The starting design was an 80-residue helical minibinder modelled against acyl carrier protein from Eubacteriales.

Target sequence: MKEKILRLIEEILQVPEGRVTENTLMEELEEWDSVAQVMIIGELESRLGVRVDLEAAMEMRGAGDVLAAAGVSL

Starting binder sequence: MSKREVEEFAADALDRVENGEDVERVYETISRQLERAGIPVTPRLRSAIELIYRLAGDDPRRAKRLLKLLIELLLLGFFQ

Predicted complex (target, then binder):
Amino acid sequence: MKEKILRLIEEILQVPEGRVTENTLMEELEEWDSVAQVMIIGELESRLGVRVDLEAAMEMRGAGDVLAAAGVSL
Amino acid sequence: MSKREVEEFAADALDRVENGEDVERVYETISRQLERAGIPVTPRLRSAIELIYRLAGDDPRRAKRLLKLLIELLLLGFFQ
Repeated sequence: MKEKILRLIEEILQVPEGRVTENTLMEELEEWDSVAQVMIIGELESRLGVRVDLEAAMEMRGAGDVLAAAGVSL
Repeated sequence: MSKREVEEFAADALDRVENGEDVERVYETISRQLERAGIPVTPRLRSAIELIYRLAGDDPRRAKRLLKLLIELLLLGFFQ
């Protein structure tokens, strides 16, 4: 699950495999803008069946928060 | 910009999504509102709305949630 989500984020951001870890912050990657965030949340909900709260999505700061929203323990 | 102002800003676009209007109509609505507010229209906006519709399928409530998130994130990023 964790690896699937990290690879999903990388796919959407179009960055090399391995670039995104559970500790990667959105501010570290210019590619991780508002459009990318919506795409990540949408694909999480579509591919993984996760329902993400809008307030949680707005407060996310990085991959760790995405994993937590998907119910993955760090 | 307050949460209430964001909701008022987005209201027309969200209504159009809830009524099942197509991507081009929604894109035009958001673009016009962004331009009136002096906010640059991202070149990827149309593609993002297309993706939202694809991900939502036949569920307009889900499309509305995702579009609201997009608008809120765009506004938050602009006013940082």

The binder faced the target mainly with helices 3 and 4. Its L51, I52, L55, L66, L69, L70, L73 and L74 covered the largely nonpolar helical surface from target S34 to E43. Around this patch, binder R44 formed a salt bridge with target D33, binder R62 and R65 with target E45, and binder K3 with target E55.

All structures and effects described here came from computational prediction, not from measurement. Each candidate was made from the current lead, initially the starting design, and compared with it. Mutations always refer to the binder.

The first candidate, I52D+E72K, was predicted to destabilize binding and was set aside. I52 had packed against target V38 and E72 against target M58, but the variant could not be placed reliably. Putting a charged aspartate against a valine was a plausible cost, although the two mutations were not separated.

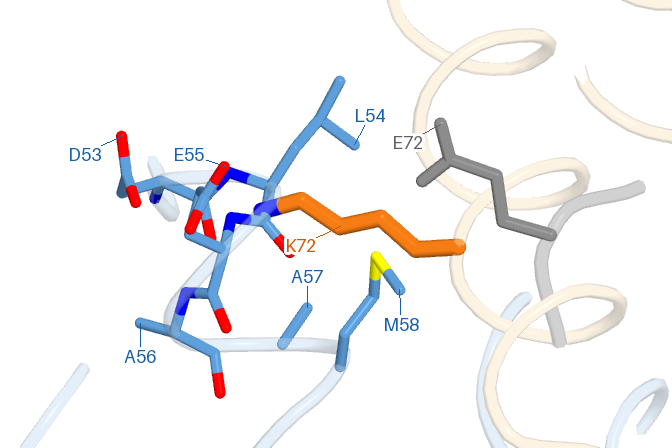
E72K near target L54, E55 and M58, with the variant laid onto the earlier pose; in close-ups the old side chain is gray, the new one orange and target residues blue. The close-ups each come from a single predicted structure, whose polar contacts are dashed; the text follows the consensus of the predictions, so the two can differ.

The predicted affinity conferred by A48N+L76Y trailed that of the current lead. A48 had only grazed target V35, and L76 target M58. Both replacements were larger and more polar, which may have suited these nonpolar neighbours poorly, but no dependable pose emerged to show it.

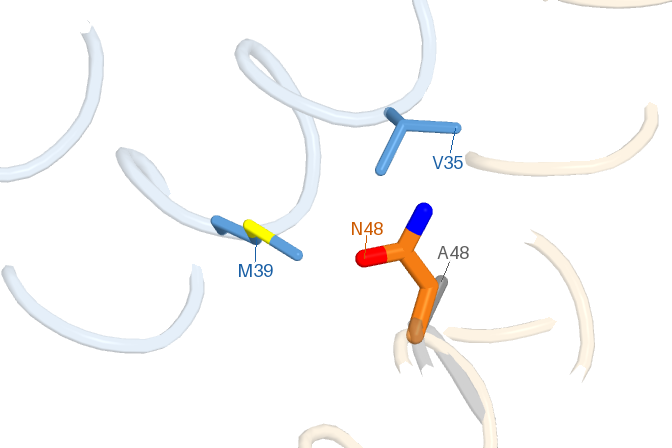
A48N near target V35 and M39, with the variant laid onto the earlier pose.

With R44K+L73F, the modelled interaction was reinforced, and this candidate became the lead. K44 kept the salt bridge to target D33 and the packing on V35, and added a hydrogen bond to the target's E31 backbone. L73 had contacted target S34 and Q37; F73 gave up a backbone hydrogen bond but lay across S34, V38 and M58, suggesting that the ring covered more nonpolar surface. The pose also shifted, bringing binder S47 and A48 onto target M39 while the K3 salt bridge and I52 packing disappeared. Neither mutation could be credited alone.

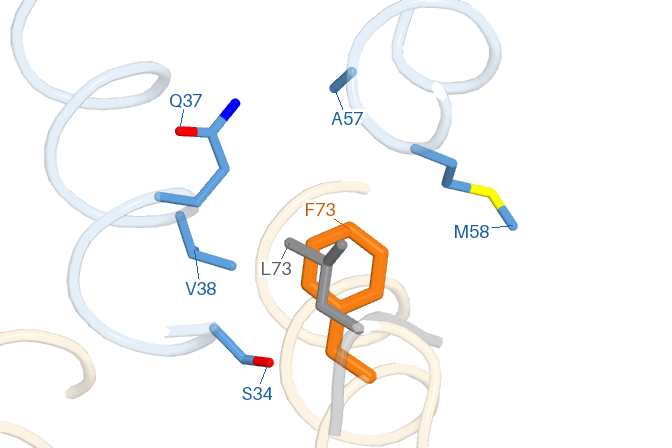
L73F with target S34, Q37, V38 and M58.

L70F+F78L left the design a much weaker predicted binder, with no reliable pose. L70 had rested on target V35 and V38 in the middle of the patch, where a phenyl ring may have been too bulky. The contribution of F78, a loop residue that had packed on target M58, was unresolved.

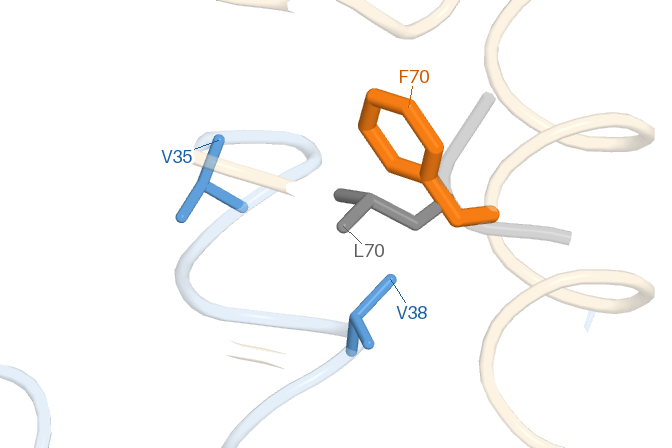
L70F with target V35 and V38.

For L70Y+F73W, the computed verdict was destabilizing. Both mutations enlarged side chains that had shared target V38, and the complex could no longer be modelled with confidence. Crowding at the centre of the interface was a possible cause.

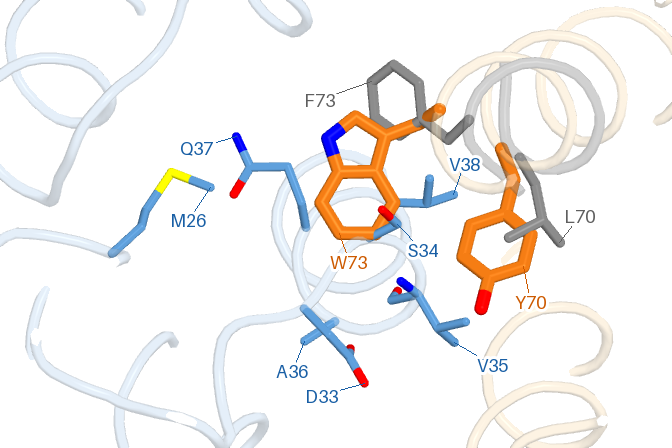
F73W and L70Y near target S34, V35, Q37 and V38, with the variant laid onto the earlier pose.

The affinity expected from L55Y+L70I fell far below that of the current lead, again without a credible pose. L55 had lain against target G42 and S46, a close approach that may not have accommodated tyrosine. Isoleucine preserved the size of L70 but moved its branch nearer the backbone, so shape may also have mattered against target V35 and V38.

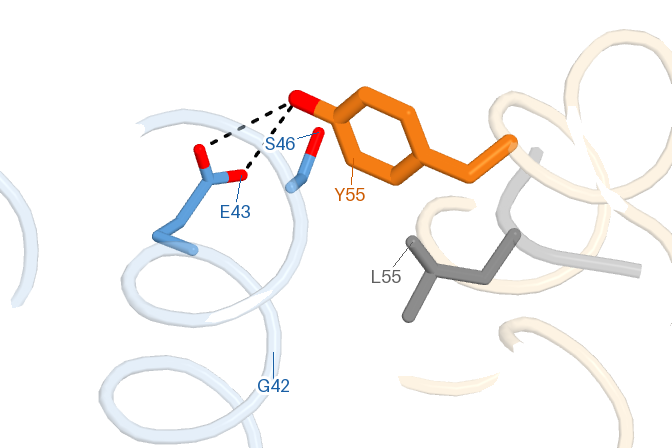
L55Y with target G42, E43 and S46.

L45E+D59L undermined the predicted interaction and left the binding mode uncertain. Leucine could not maintain the salt bridge between the binder's loop residue D59 and target R51. The glutamate, meanwhile, put a charge where L45 had brushed target V35. Either change could have been responsible.

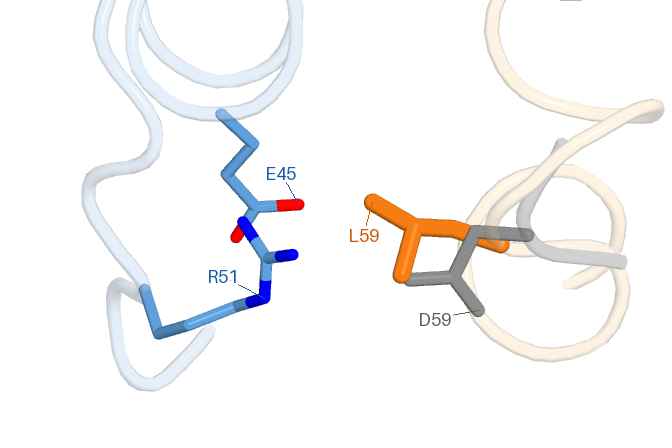
D59L with target E45 and R51.

R65E+F78E made the design a stronger predicted binder, and both mutations were carried forward. In the lead, R65 had packed on target L54 and F78 on target M58, whereas the glutamates made only glancing contact with them. Binder R62 also lost packing on target E45, and L66 on target V38. These reduced contacts did not explain the gain.

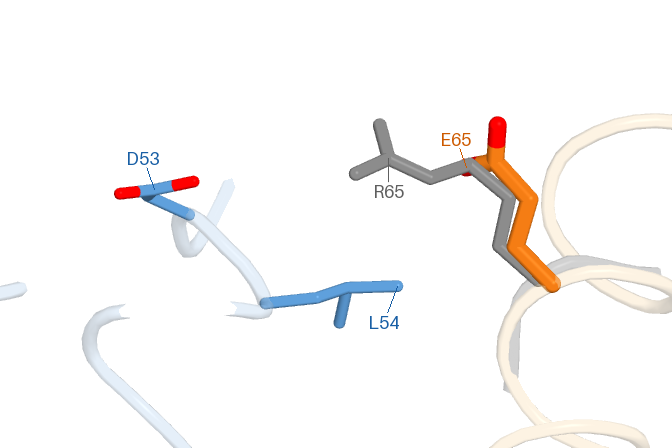
R65E with target D53 and L54.

S31A+L55I was computed to stabilize binding and became the lead. Position 31, in helix 2, had no consistent target contact in either form, though alanine generally favors helices. Packing at position 55 moved from target S46 to G42. Because glycine has no side chain, it may have left room for a compact, branched isoleucine to sit close to the target helix.

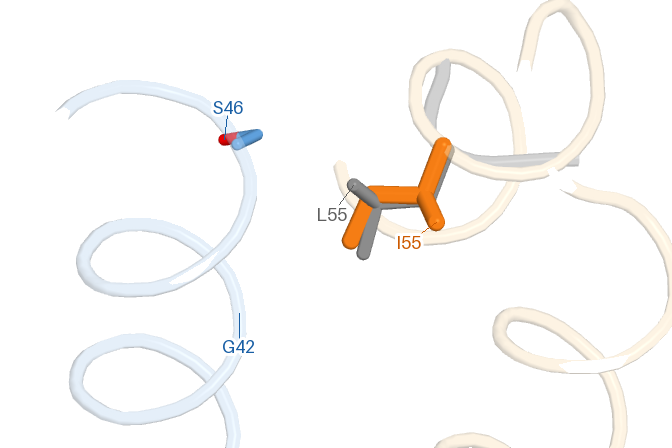
L55I with target G42 and S46.

The modelled affinity of K44R+L66M was lower than that of the current lead. R44 retained the lysine's contacts with target E31, D33, V35 and A36 and also reached M39. L66 had loosely bordered target V38, I41, G42, E45 and L54, while M66 packed on I41 and G42. The added packing brought no benefit, and the contacts left the decline unexplained.

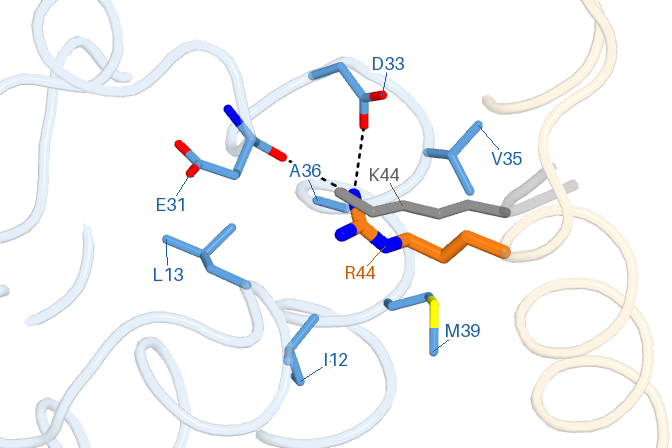
K44R with target E31, D33, V35, A36 and M39.

Under L66M+E72I, the computed interaction weakened. M66 now packed on target G42 and L54, and neither residue at position 72 held a stable contact. Binder K44 lost its hydrogen bond to the target's E31 backbone, and binder F79 its packing on target D33. As the mutation shared with the previous candidate, L66M was the likelier liability, though it was never tested alone.

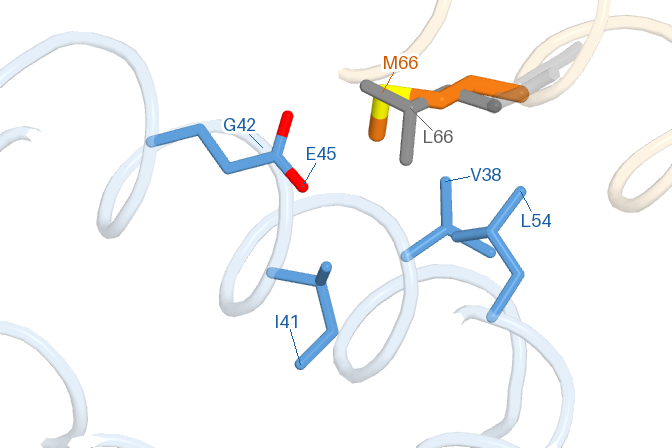
L66M with target V38, I41, G42, E45 and L54.

K44M+L51H left a far weaker predicted binder that could not be positioned reliably. Methionine lacked the charged amine with which K44 had engaged target D33 and the E31 backbone. Histidine put a polar ring where L51 had packed on target M39, G42 and E43. The candidate thus probably disrupted a polar anchor and a nonpolar one together.

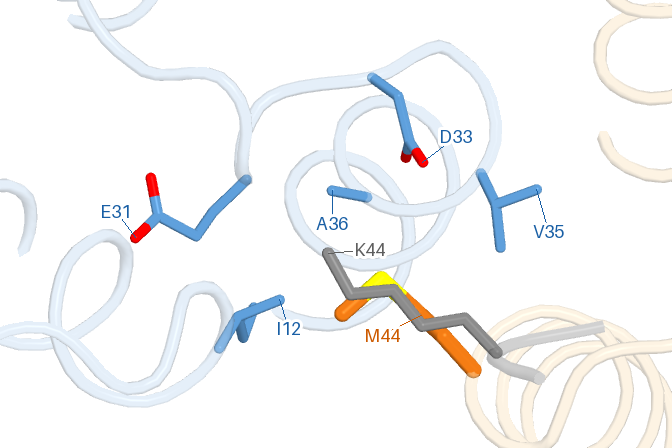
K44M with target E31, D33, V35 and A36.

L14I+F73Y was destabilizing for binding in the prediction. Position 14, in helix 1, stayed clear of the target. F73 had spanned target S34, Q37, V38 and M58, but Y73 kept only S34 and V38, and binder F79 lost its packing on target D33 and Q37. The added hydroxyl may have kept the ring from seating as before.

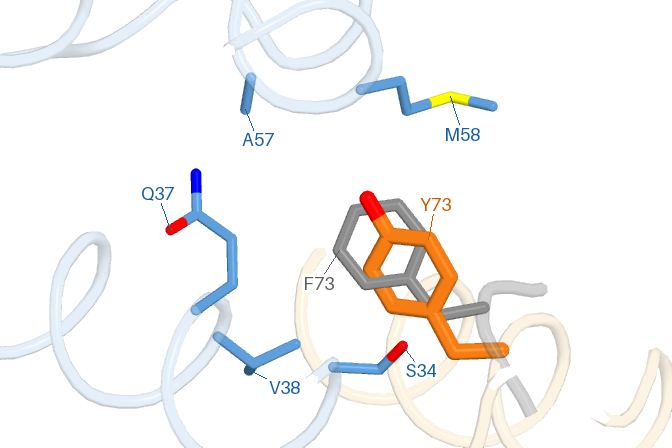
F73Y with target S34, Q37, V38 and M58.

The predicted affinity conferred by E35R+E72R exceeded that of the current lead, and both were retained. Binder position 35 made no persistent contact before or after. E72 had likewise been unengaged, but R72 packed on target M58, presumably through its long aliphatic stem. Both charge reversals may also have complemented the acidic target. The gain came despite the loss of binder K44's hydrogen bond to target E31.

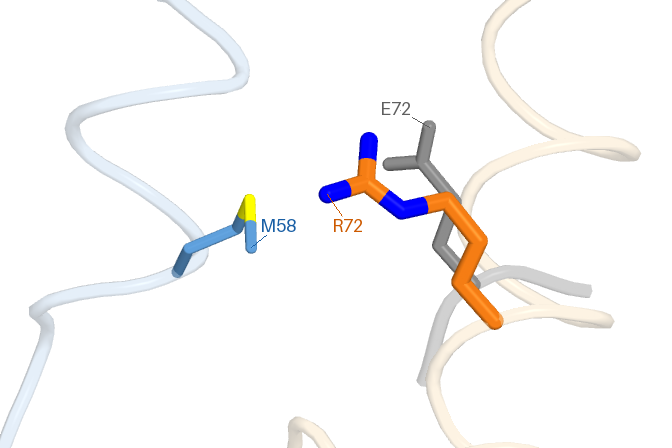
E72R with target M58.

Through L14I+K68A, the modelled interaction was strengthened, giving a new lead. Neither position contacted the target steadily, so any benefit was presumably indirect, perhaps through the binder's own helices. The tolerance of L14I here pointed to F73Y as the more likely cause of the earlier decline.

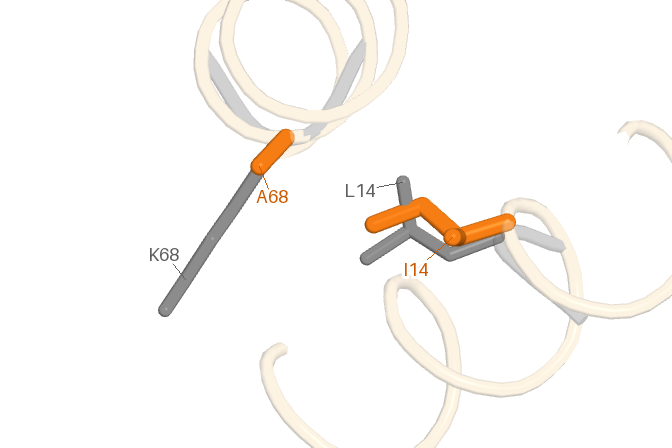
L14I and K68A, with no target residue close enough to be drawn.

S47A+Y53F yielded a stronger predicted binder and was carried forward. A47 touched target M39 more lightly than serine had, and position 53 remained out of contact. Binder K44 regained its hydrogen bond to the target's E31 backbone, while binder F79 lost packing on target W32. Removing the hydroxyls may have subtly adjusted helix 3, but the contacts offered no clear explanation.

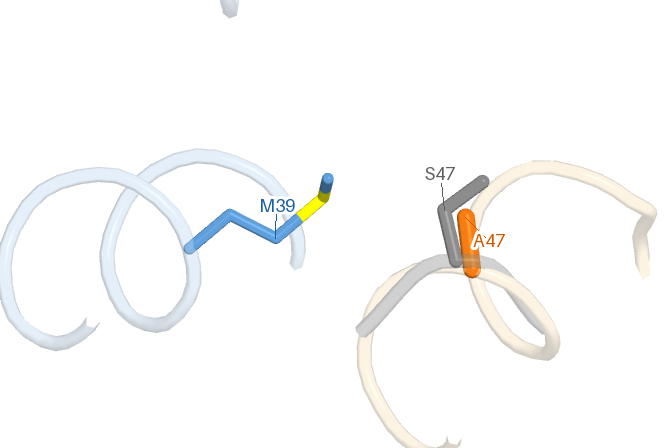
S47A with target M39.

L66V+F73I was predicted to be strongly destabilizing. V66 packed on target L54, but I73 kept only target M58 from the surface the phenylalanine had covered. Binder L69 moved from target V38 to L54, L70 lost target V35, and E78 lost target M58. The smaller side chains appeared to have loosened helix 4's hold on the central patch.

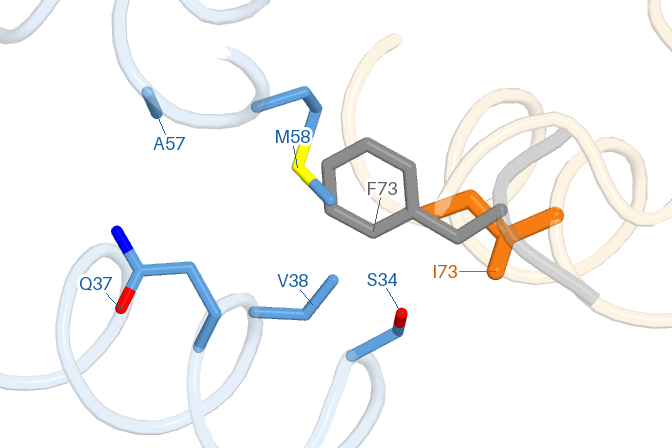
F73I with target S34, Q37, V38 and M58.

The computed affinity of E65N+Q80T fell well short of the current lead's. N65 packed on target L54, which E65 had only skimmed, while T80 lost the glutamine's faint contacts with target M58, M60 and R61. Binder R62 and L69 gained packing on target E45 and L54, respectively. These modest changes did not account for so large a drop.

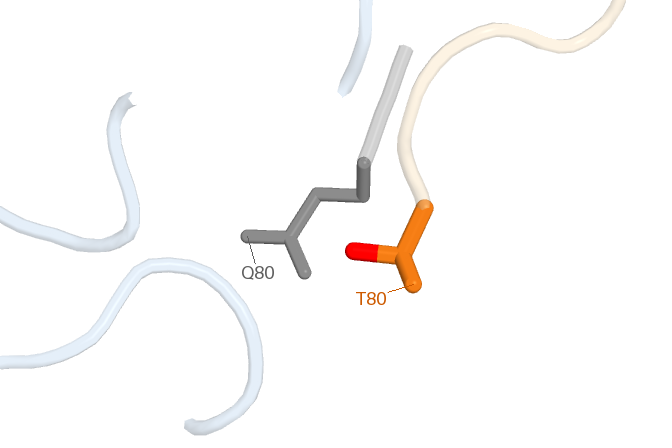
Q80T, with the old binder laid onto the new pose and no target residue close enough to be drawn.

F73N+L74M severely undermined the predicted interaction. M74 packed on target V35, which L74 had only brushed, but the small, polar N73 retained just target S34. Binder L51, E78 and F79 lost packing on target G42, M58 and Q37, respectively. The result was consistent with a need for a broad nonpolar side chain at position 73.

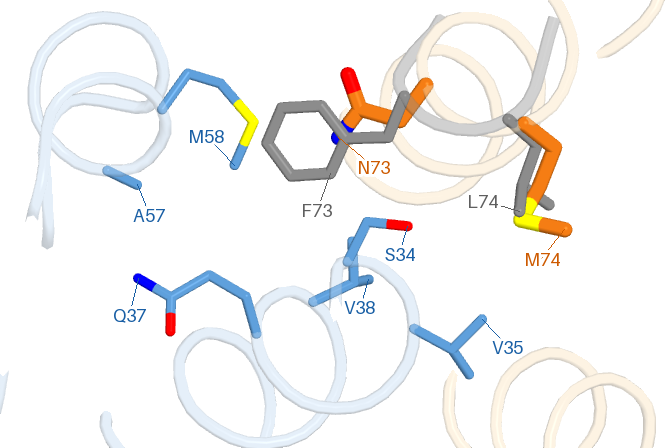
F73N and L74M with target S34, V35, Q37, V38 and M58.

The best design overall was the S47A+Y53F candidate, which also carried L14I+S31A+E35R+R44K+L55I+R65E+K68A+E72R+L73F+F78E. It was predicted to bind far better than the starting design, with a confidently modelled interface.

Final binder sequence: MSKREVEEFAADAIDRVENGEDVERVYETIARQLRRAGIPVTPKLRAAIELIFRIAGDDPRRAKELLALLIRFLLLGEFQ

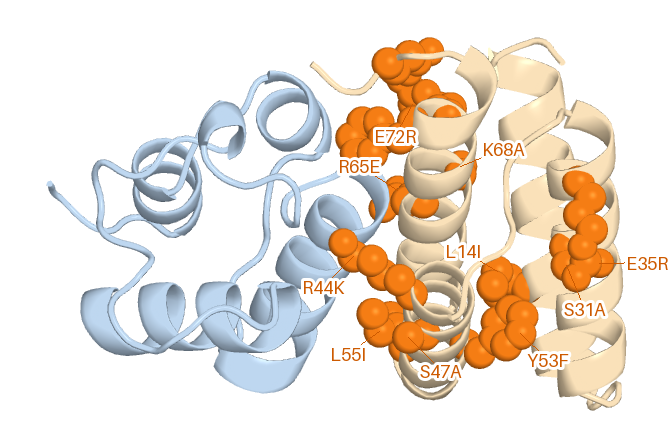
The whole final complex, with the target pale blue, the binder pale orange and side chains that differ from the start as orange spheres.

Overall, the predictions favored closely fitted nonpolar side chains over target V35, V38, M39, G42 and M58. In the binder, helix 3 supplied A48, L51 and I55, and helix 4 supplied L69, L70 and F73, with R72 and E78 bordering target M58 and F79 covering target M26, D33, S34 and Q37. Charged partners flanked this core: binder K44 for target D33, D59 for target R51, and R62 for target E45.

Because mutations came in pairs, the preferences at single positions remained inferences. They pointed to keeping phenylalanine at binder position 73 and leucine at 66 and 70, where every replacement of those residues accompanied a decline. They argued against polar groups in the nonpolar patch, a bulky ring at position 55, and removal of the charges at 44 or 59. Additional packing alone did not reliably improve predicted binding.